Interviewer: What surface does this nanobody cover on its target, a bacterial MoaD/ThiS family protein?

The target sequence is MDPGTHITVQVPGPLRAYCAGARELSVSAANVQAALLDLERRYPTLYAGVCHETGAVRRHINLFVNSNNVRDLQGVDTPLAPGDVLIILPSVSGG

The starting nanobody is QVQLVESGGGLVQPGRSLRLSCAASGYTISDDALAWYRQAPGKQRELVASITSRGRTDYADSVKGRFTISRDNGKNTVYLQMNSLKPEDTAVYYCNVVMEEYWGQGTQVTVSS

Modelled complex:
């Protein structure tokens, strides 16, 4: 049984007010979706800035695992390893 | 053109209540989180309250139990009910759509004897 995958979430400036000013958050999650659900539980307004109520990531928000955009990986199903960094960035449009 | 227009501010005595409104036009807020900020003279803007599209709310410690944020998606409007007002609540109040650059001009609330 995995005791938890400890990762760091980097919070963009516009969202830091919704997590008490923190630039980084410690999260235990095995994949990106689990990390986002942990944020929804602890910081619902921060989560709402990242995801629609359907759970889909907003189109102007990019998520990176370390240096790779999750859209180039497995999306929110992208697995996380201990020490990984999940980066939340408002995008320049991908289109 | 997106506009957020705050209203409902004024001069009131301590202990009284005000209800602020923020009406959005050019943008439908129903899928967004909304927030109220305030800025007193000489201070940085601070978060007061927020509400998600599902209705989950959060408040600054200084206003918990006294202020209530709510939304009416049919009117494309967010509200801040401010009860038991104190002089420390004196500020310009702004609404904002979370993660968007849309801000209103603000509405002044002054709490004074």

Designer: It covers helical stretches around target Y18 and T45, plus the loop carrying target H52, E53, R58 and H60. Binder framework residues Y37 and L47 meet target Y18, while the three binding loops, CDR1 to CDR3, spread over the patch. Numbering runs sequentially along each chain, without an antibody scheme. All structures and binding outcomes here are computed, not measured.

Interviewer: Tell me if D31→E with V98→S compromises binding.

Designer: Yes, predicted binding is compromised. In CDR1, D31 hydrogen-bonds to target H52 and, through its backbone, to target R58. In CDR3, V98 rests against target Y18 and T45. The longer acid may fit poorly, or serine may offer too little nonpolar surface, but this design cannot be placed reliably, so its contacts are unknown. The start remains our baseline.

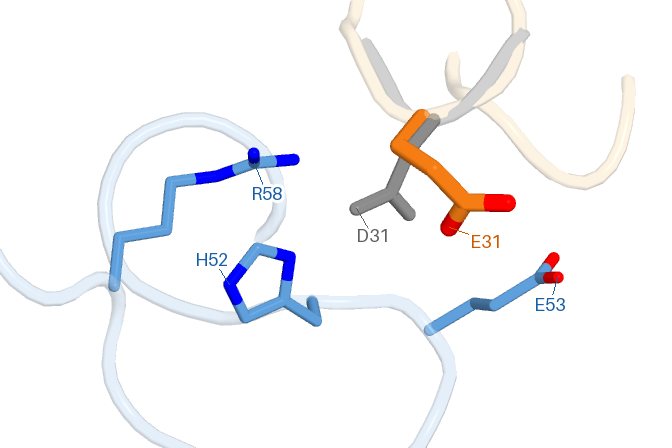
D31→E overlaid on the earlier pose, with the old side chain gray, the new one orange, and target H52, E53 and R58 blue. The close-ups each come from a single predicted structure, whose polar contacts are dashed; some don't hold up in repeat predictions, and the text doesn't count them.

Interviewer: Predict the consequence of R56→L for target engagement.

Designer: Probably weaker engagement. R56, in CDR2, lies against target P44. Leucine removes its charge and shortens its reach, but without a trustworthy model of the new complex, the cause stays open.

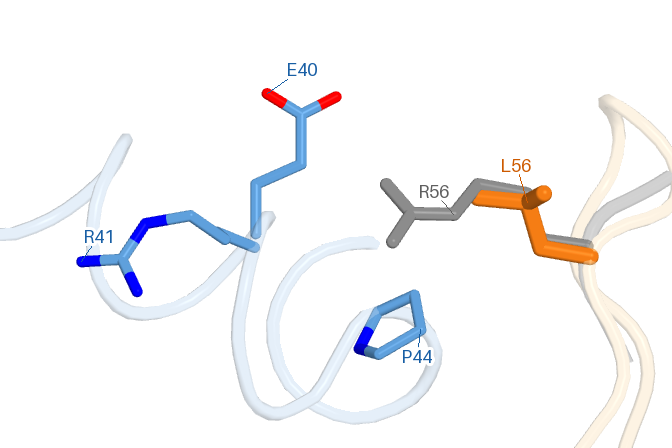
R56→L beside target E40, R41 and P44.

Interviewer: Hypothetically, would D31→N with N96→Q make binding worse or better?

Designer: Worse, by prediction, with no dependable placement. Asparagine removes the binder's charge beside target H52 and R58, though it should also ease repulsion from target E53. Glutamine lengthens a CDR3 residue that only grazes target Y18. Either swap could be responsible.

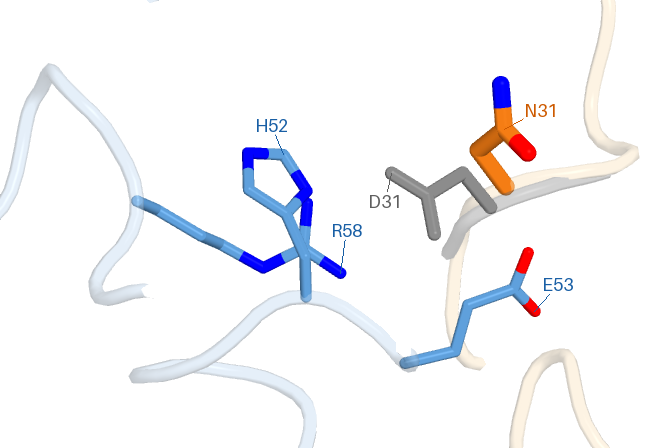
D31→N beside target H52, E53 and R58.

Interviewer: Does S50→L compromise binding?

Designer: Yes, it is expected to. This small CDR2 serine sits against target Y18 and T45 and hydrogen-bonds to the threonine. Leucine adds bulk and lacks the hydroxyl, so I suspect crowding or the lost bond, although the new arrangement is uncertain.

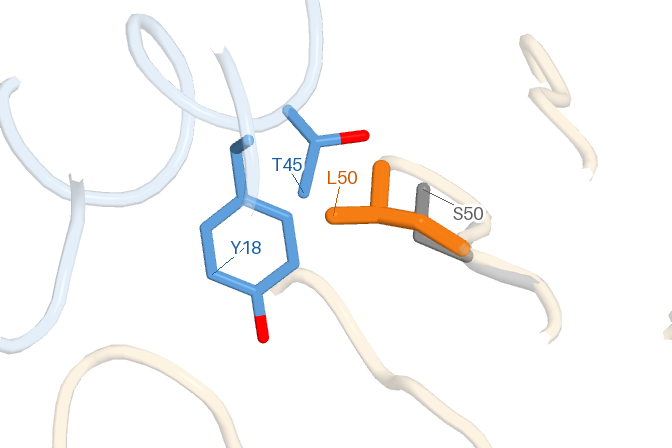
S50→L overlaid on the earlier pose, with target Y18 and T45.

Interviewer: What do you predict for engagement with E100→R?

Designer: Probably stronger engagement. The CDR3 glutamate only brushes target H60, whereas arginine lies against it and forms a hydrogen bond. Neighbouring binder M99 gains contact with target P14 and a backbone hydrogen bond to target H60. Arginine's reach and hydrogen-bond donors may help seat the loop. This becomes the baseline.

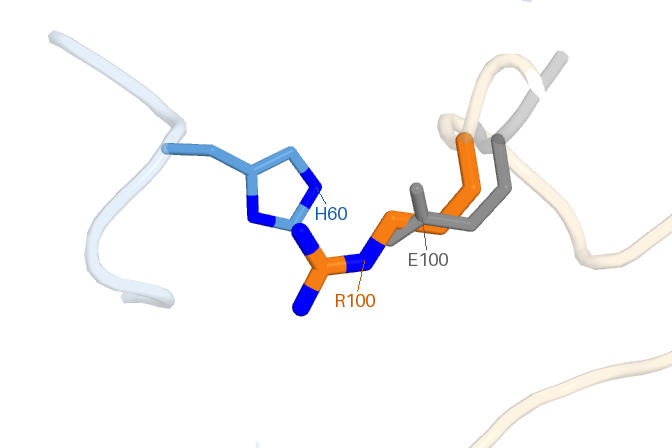
E100→R beside target H60.

Interviewer: Would S50→Y with M99→T make it worse or better?

Designer: Far worse, in the prediction. Binder S50 hydrogen-bonds to target T45, while M99 nestles among target P12, P14, L15, G49, I61 and P90. No reliable pose emerges after the swaps. Tyrosine may be too bulky, as leucine seems to be, but its effect cannot be separated from that of the shorter, branched threonine.

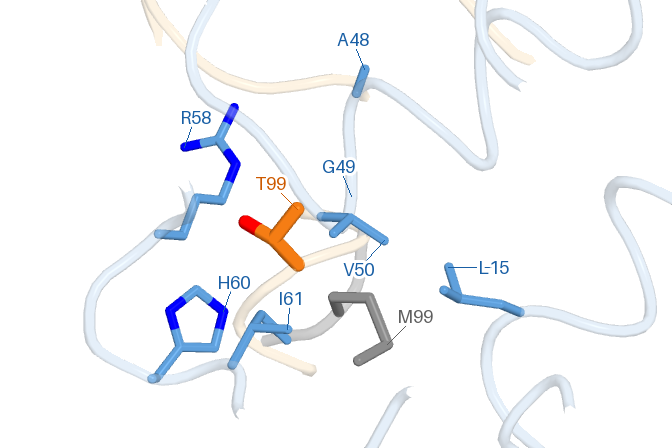
M99→T overlaid on the earlier pose, with target residues including L15, G49 and I61.

Interviewer: Tell me if L34→V with S53→H compromises binding.

Designer: It doesn't; predicted binding is much stronger. In CDR2, S53 hardly reaches target E53. Histidine fits against target A48, H52 and E53 and hydrogen-bonds to the backbone of target C51. Binder R54 gains a salt bridge to target E40, while D31 trades one with target R58 for a hydrogen bond to the target's E53 backbone.

Binder position 34, in CDR1, makes no lasting contact either way. The ring, which can both fill space and hydrogen-bond, is therefore the likelier contributor, though it isn't tested alone. Both swaps join the baseline.

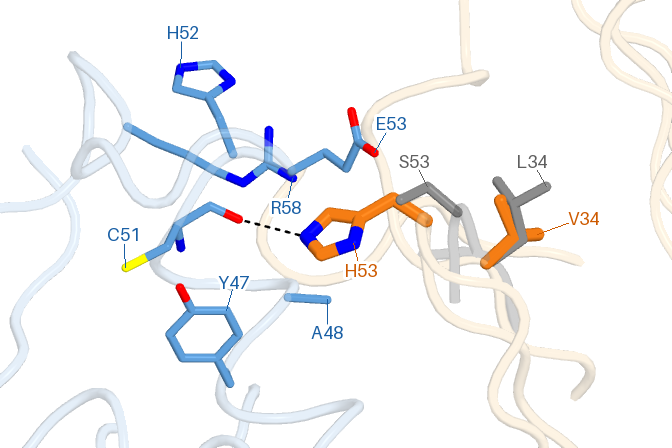
S53→H and L34→V, with target Y47, A48, C51, H52, E53 and R58.

Interviewer: Predict the consequence of D32→K with R100→S.

Designer: Probably much weaker engagement. In CDR1, D32 forms a salt bridge with target R58, and lysine puts a positive charge beside that arginine instead. Serine gives up the binder's R100 contact with target H60. Binder D31 also loses its packing against target H52 and its bond to the target's E53 backbone. Repulsion and lost contact plausibly both contribute.

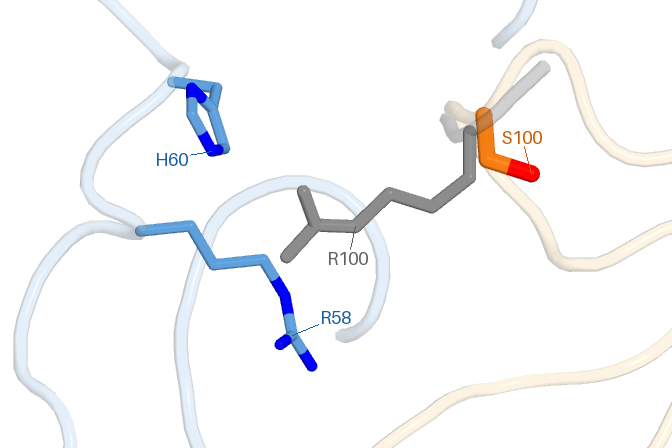
R100→S beside target R58 and H60.

Interviewer: Hypothetically, is binding worse or better with D58→E and M99→S?

Designer: Better, as modelled. Binder D58, in CDR2, has no stable contact. Glutamate, one carbon longer, reaches target P44 and hydrogen-bonds to both the side chain and backbone of target T45. Binder S99 gives up methionine's contacts with target P14, L15, I61 and P90, but touches target G49 and R58, with a backbone hydrogen bond to target H60.

Binder R54 also gains contact with target Y47, and R56 bonds to the target backbone at E40 and R41. A better-seated CDR2 may outweigh the lost nonpolar contacts, but neither swap can claim the credit alone. Both enter the baseline.

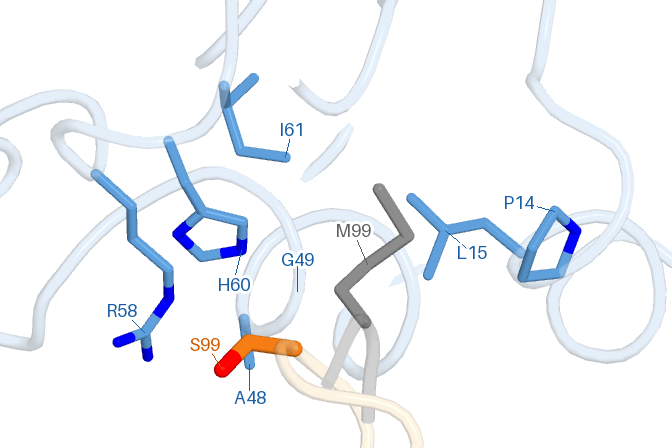
M99→S among target P14, L15, A48, G49, R58, H60 and I61.

Interviewer: Does I29→L compromise binding?

Designer: No, predicted binding is intact and about the same. Neither of these similar side chains makes steady contact from this CDR1 position. Nearby, binder D31 gains a salt bridge to target R58 and no longer sits close to the charge of target E53, without evident benefit. The baseline keeps I29.

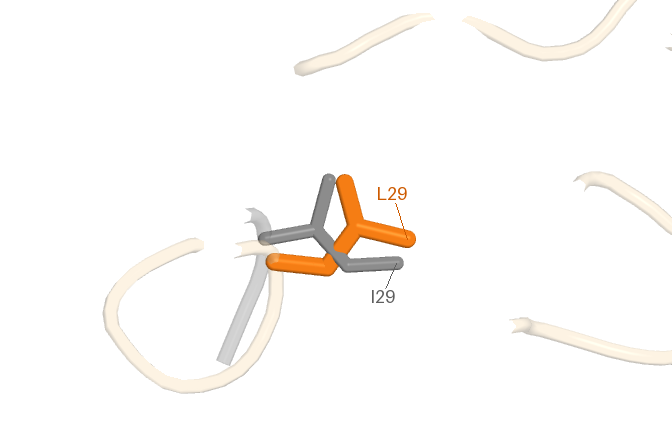
I29→L, with no target residue near enough to draw.

Interviewer: What is the likely consequence of R56→L with N96→D?

Designer: Probably much weaker engagement. Leucine still touches target P44, but loses arginine's salt bridge to target E40 and its bonds to the target backbone at E40 and R41. Binder R54 loses its packing against target Y47. Binder position 96 hydrogen-bonds to target Y18 before and after, yet a charge there may be costly to shield from water. The swaps' separate shares are unknown.

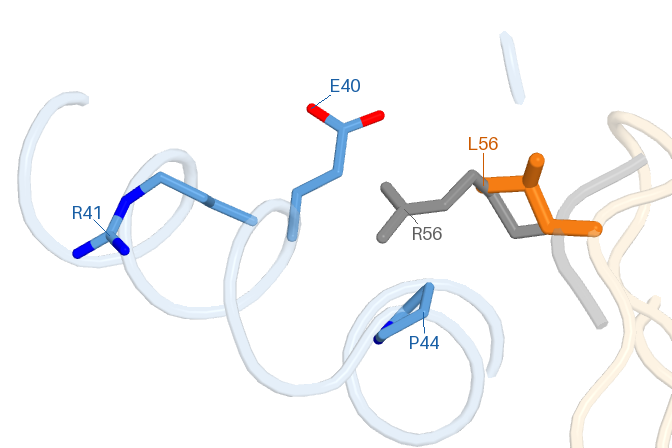
R56→L with target E40, R41 and P44.

Interviewer: Would H53→S with R100→K be worse or better?

Designer: Worse, by prediction. Serine hydrogen-bonds to target E53 but loses the ring's packing against target Y47, A48, H52 and E53, along with its bonds to the target backbone. Binder T52 loses contact with target T45 and A48, and R54 loses its bridge to target E40. Lysine touches target H60 just as arginine does, so I mainly suspect the missing ring.

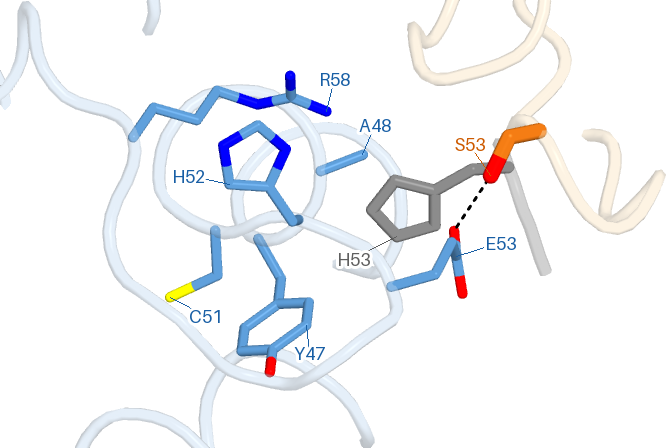
H53→S beside target Y47, A48, C51, H52, E53 and R58.

Interviewer: Tell me if D32→W with E101→M compromises binding.

Designer: Yes, predicted binding suffers badly. Tryptophan puts a large neutral ring where the binder had a salt bridge to target R58. Methionine replaces a CDR3 glutamate resting on target P14. The new contacts cannot be read with confidence. Both designs that replace D32 fare much worse, suggesting the bridge matters, though each carries another swap.

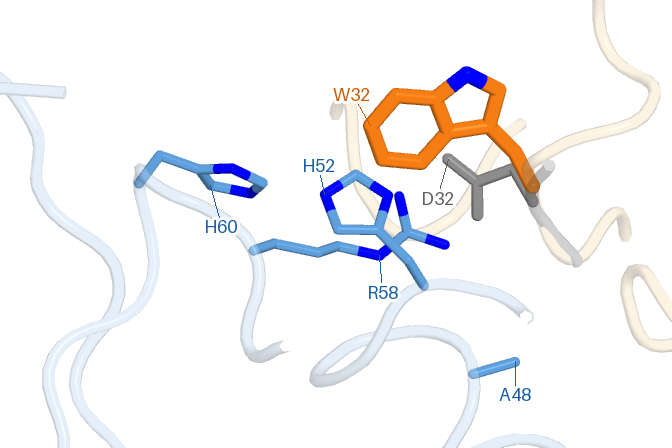
D32→W overlaid on the earlier pose, with target A48, H52, R58 and H60.

Interviewer: Predict what H53→D with N96→S does to engagement.

Designer: It probably weakens it. Aspartate gains a salt bridge to target R58, but loses most of the ring's contacts and brings negative charge beside target E53. Binder D31 loses its packing on target H52 and its bond to the target's E53 backbone. Meanwhile, binder S96 appears too short to keep the hydrogen bond to target Y18. A new salt bridge need not repay such losses.

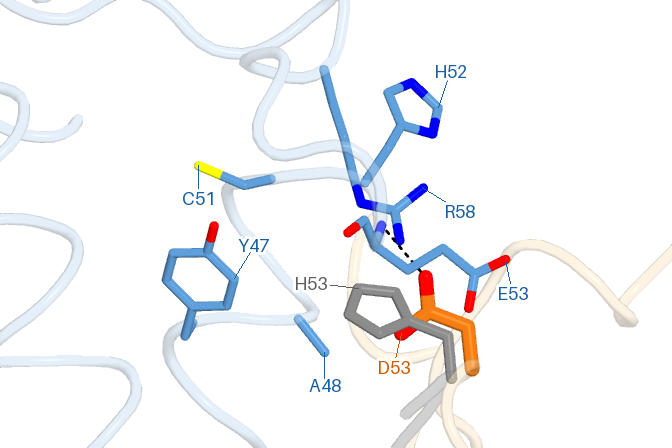
H53→D beside target Y47, A48, C51, H52, E53 and R58.

Interviewer: Would R56→I make binding worse or better?

Designer: Neither; predicted binding is about the same. Isoleucine keeps contact with target P44 while dropping the polar links to target E40 and R41. Binder R54 loses its packing on target Y47, and E58 its bond to the target's T45 backbone. Those links therefore seem dispensable here, which casts some suspicion on N96→D in the earlier pair. Still, leucine alone scores worse on the starting design, and the contacts don't explain the difference. The baseline keeps R56.

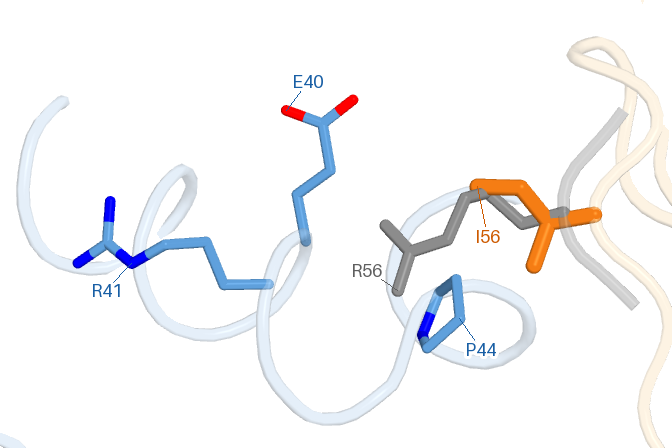
R56→I beside target E40, R41 and P44.

Interviewer: Does H53→S with S99→M compromise binding?

Designer: Yes, in the prediction. Methionine recovers its contacts with target P14, L15, I61 and P90, but lacks the backbone bond to target H60. Binder S53 offers only a hydrogen bond to target E53, and binder D31, T52 and R54 each lose an interaction. Every design that removes H53 falls behind, which supports a role for the ring despite the accompanying swaps.

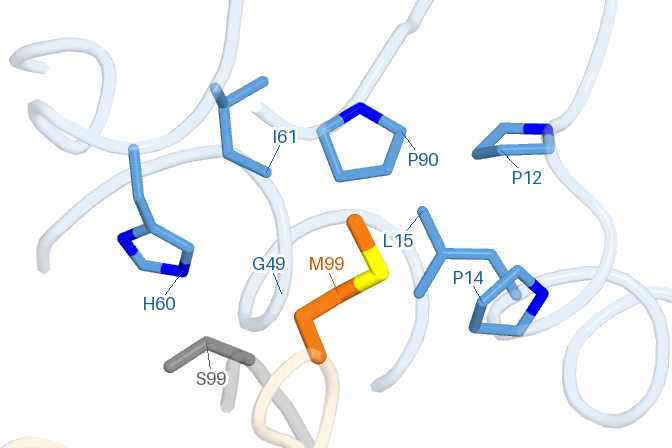
S99→M among target P12, P14, L15, G49, H60, I61 and P90.

Interviewer: Which design comes out best overall?

Designer: The one carrying L34→V, S53→H, D58→E, M99→S and E100→R. It is predicted to bind far better than the start, with a confidently modelled interface.

Its sequence is QVQLVESGGGLVQPGRSLRLSCAASGYTISDDAVAWYRQAPGKQRELVASITHRGRTEYADSVKGRFTISRDNGKNTVYLQMNSLKPEDTAVYYCNVVSREYWGQGTQVTVSS

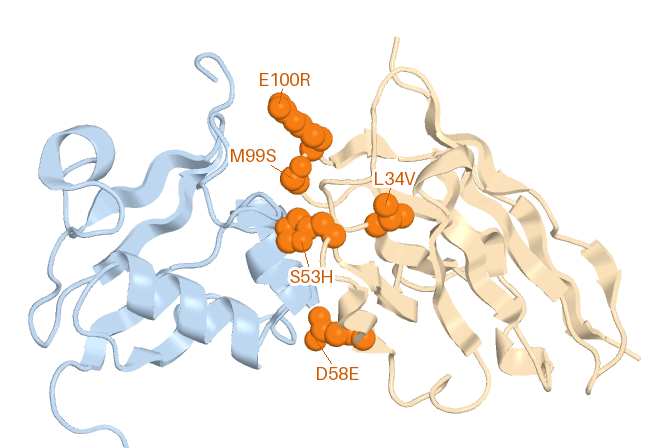
The whole final complex, with the target pale blue, the binder pale orange, and side chains that differ from the start as orange spheres.

Interviewer: What does this target want from a binder?

Designer: The predictions favor histidine at binder position 53, against the target's Y47 to E53 stretch, with aspartates at binder 31 and 32 facing target H52 and R58. They favor a long, positive side chain at binder 100 against target H60; arginine there is the only gain isolated by a single swap. Around target Y18 and T45, the best binder keeps a small polar S50, a neutral N96, an aromatic Y37 and nonpolar L47 and V98. It also has E58 reaching target T45, favored together with serine at binder 99.

The predictions argue against bulk at binder 50, leucine at 56 although isoleucine is tolerated, and giving up the acid at 32 or the ring at 53. Much of that evidence comes from paired swaps, so those individual preferences remain inferences.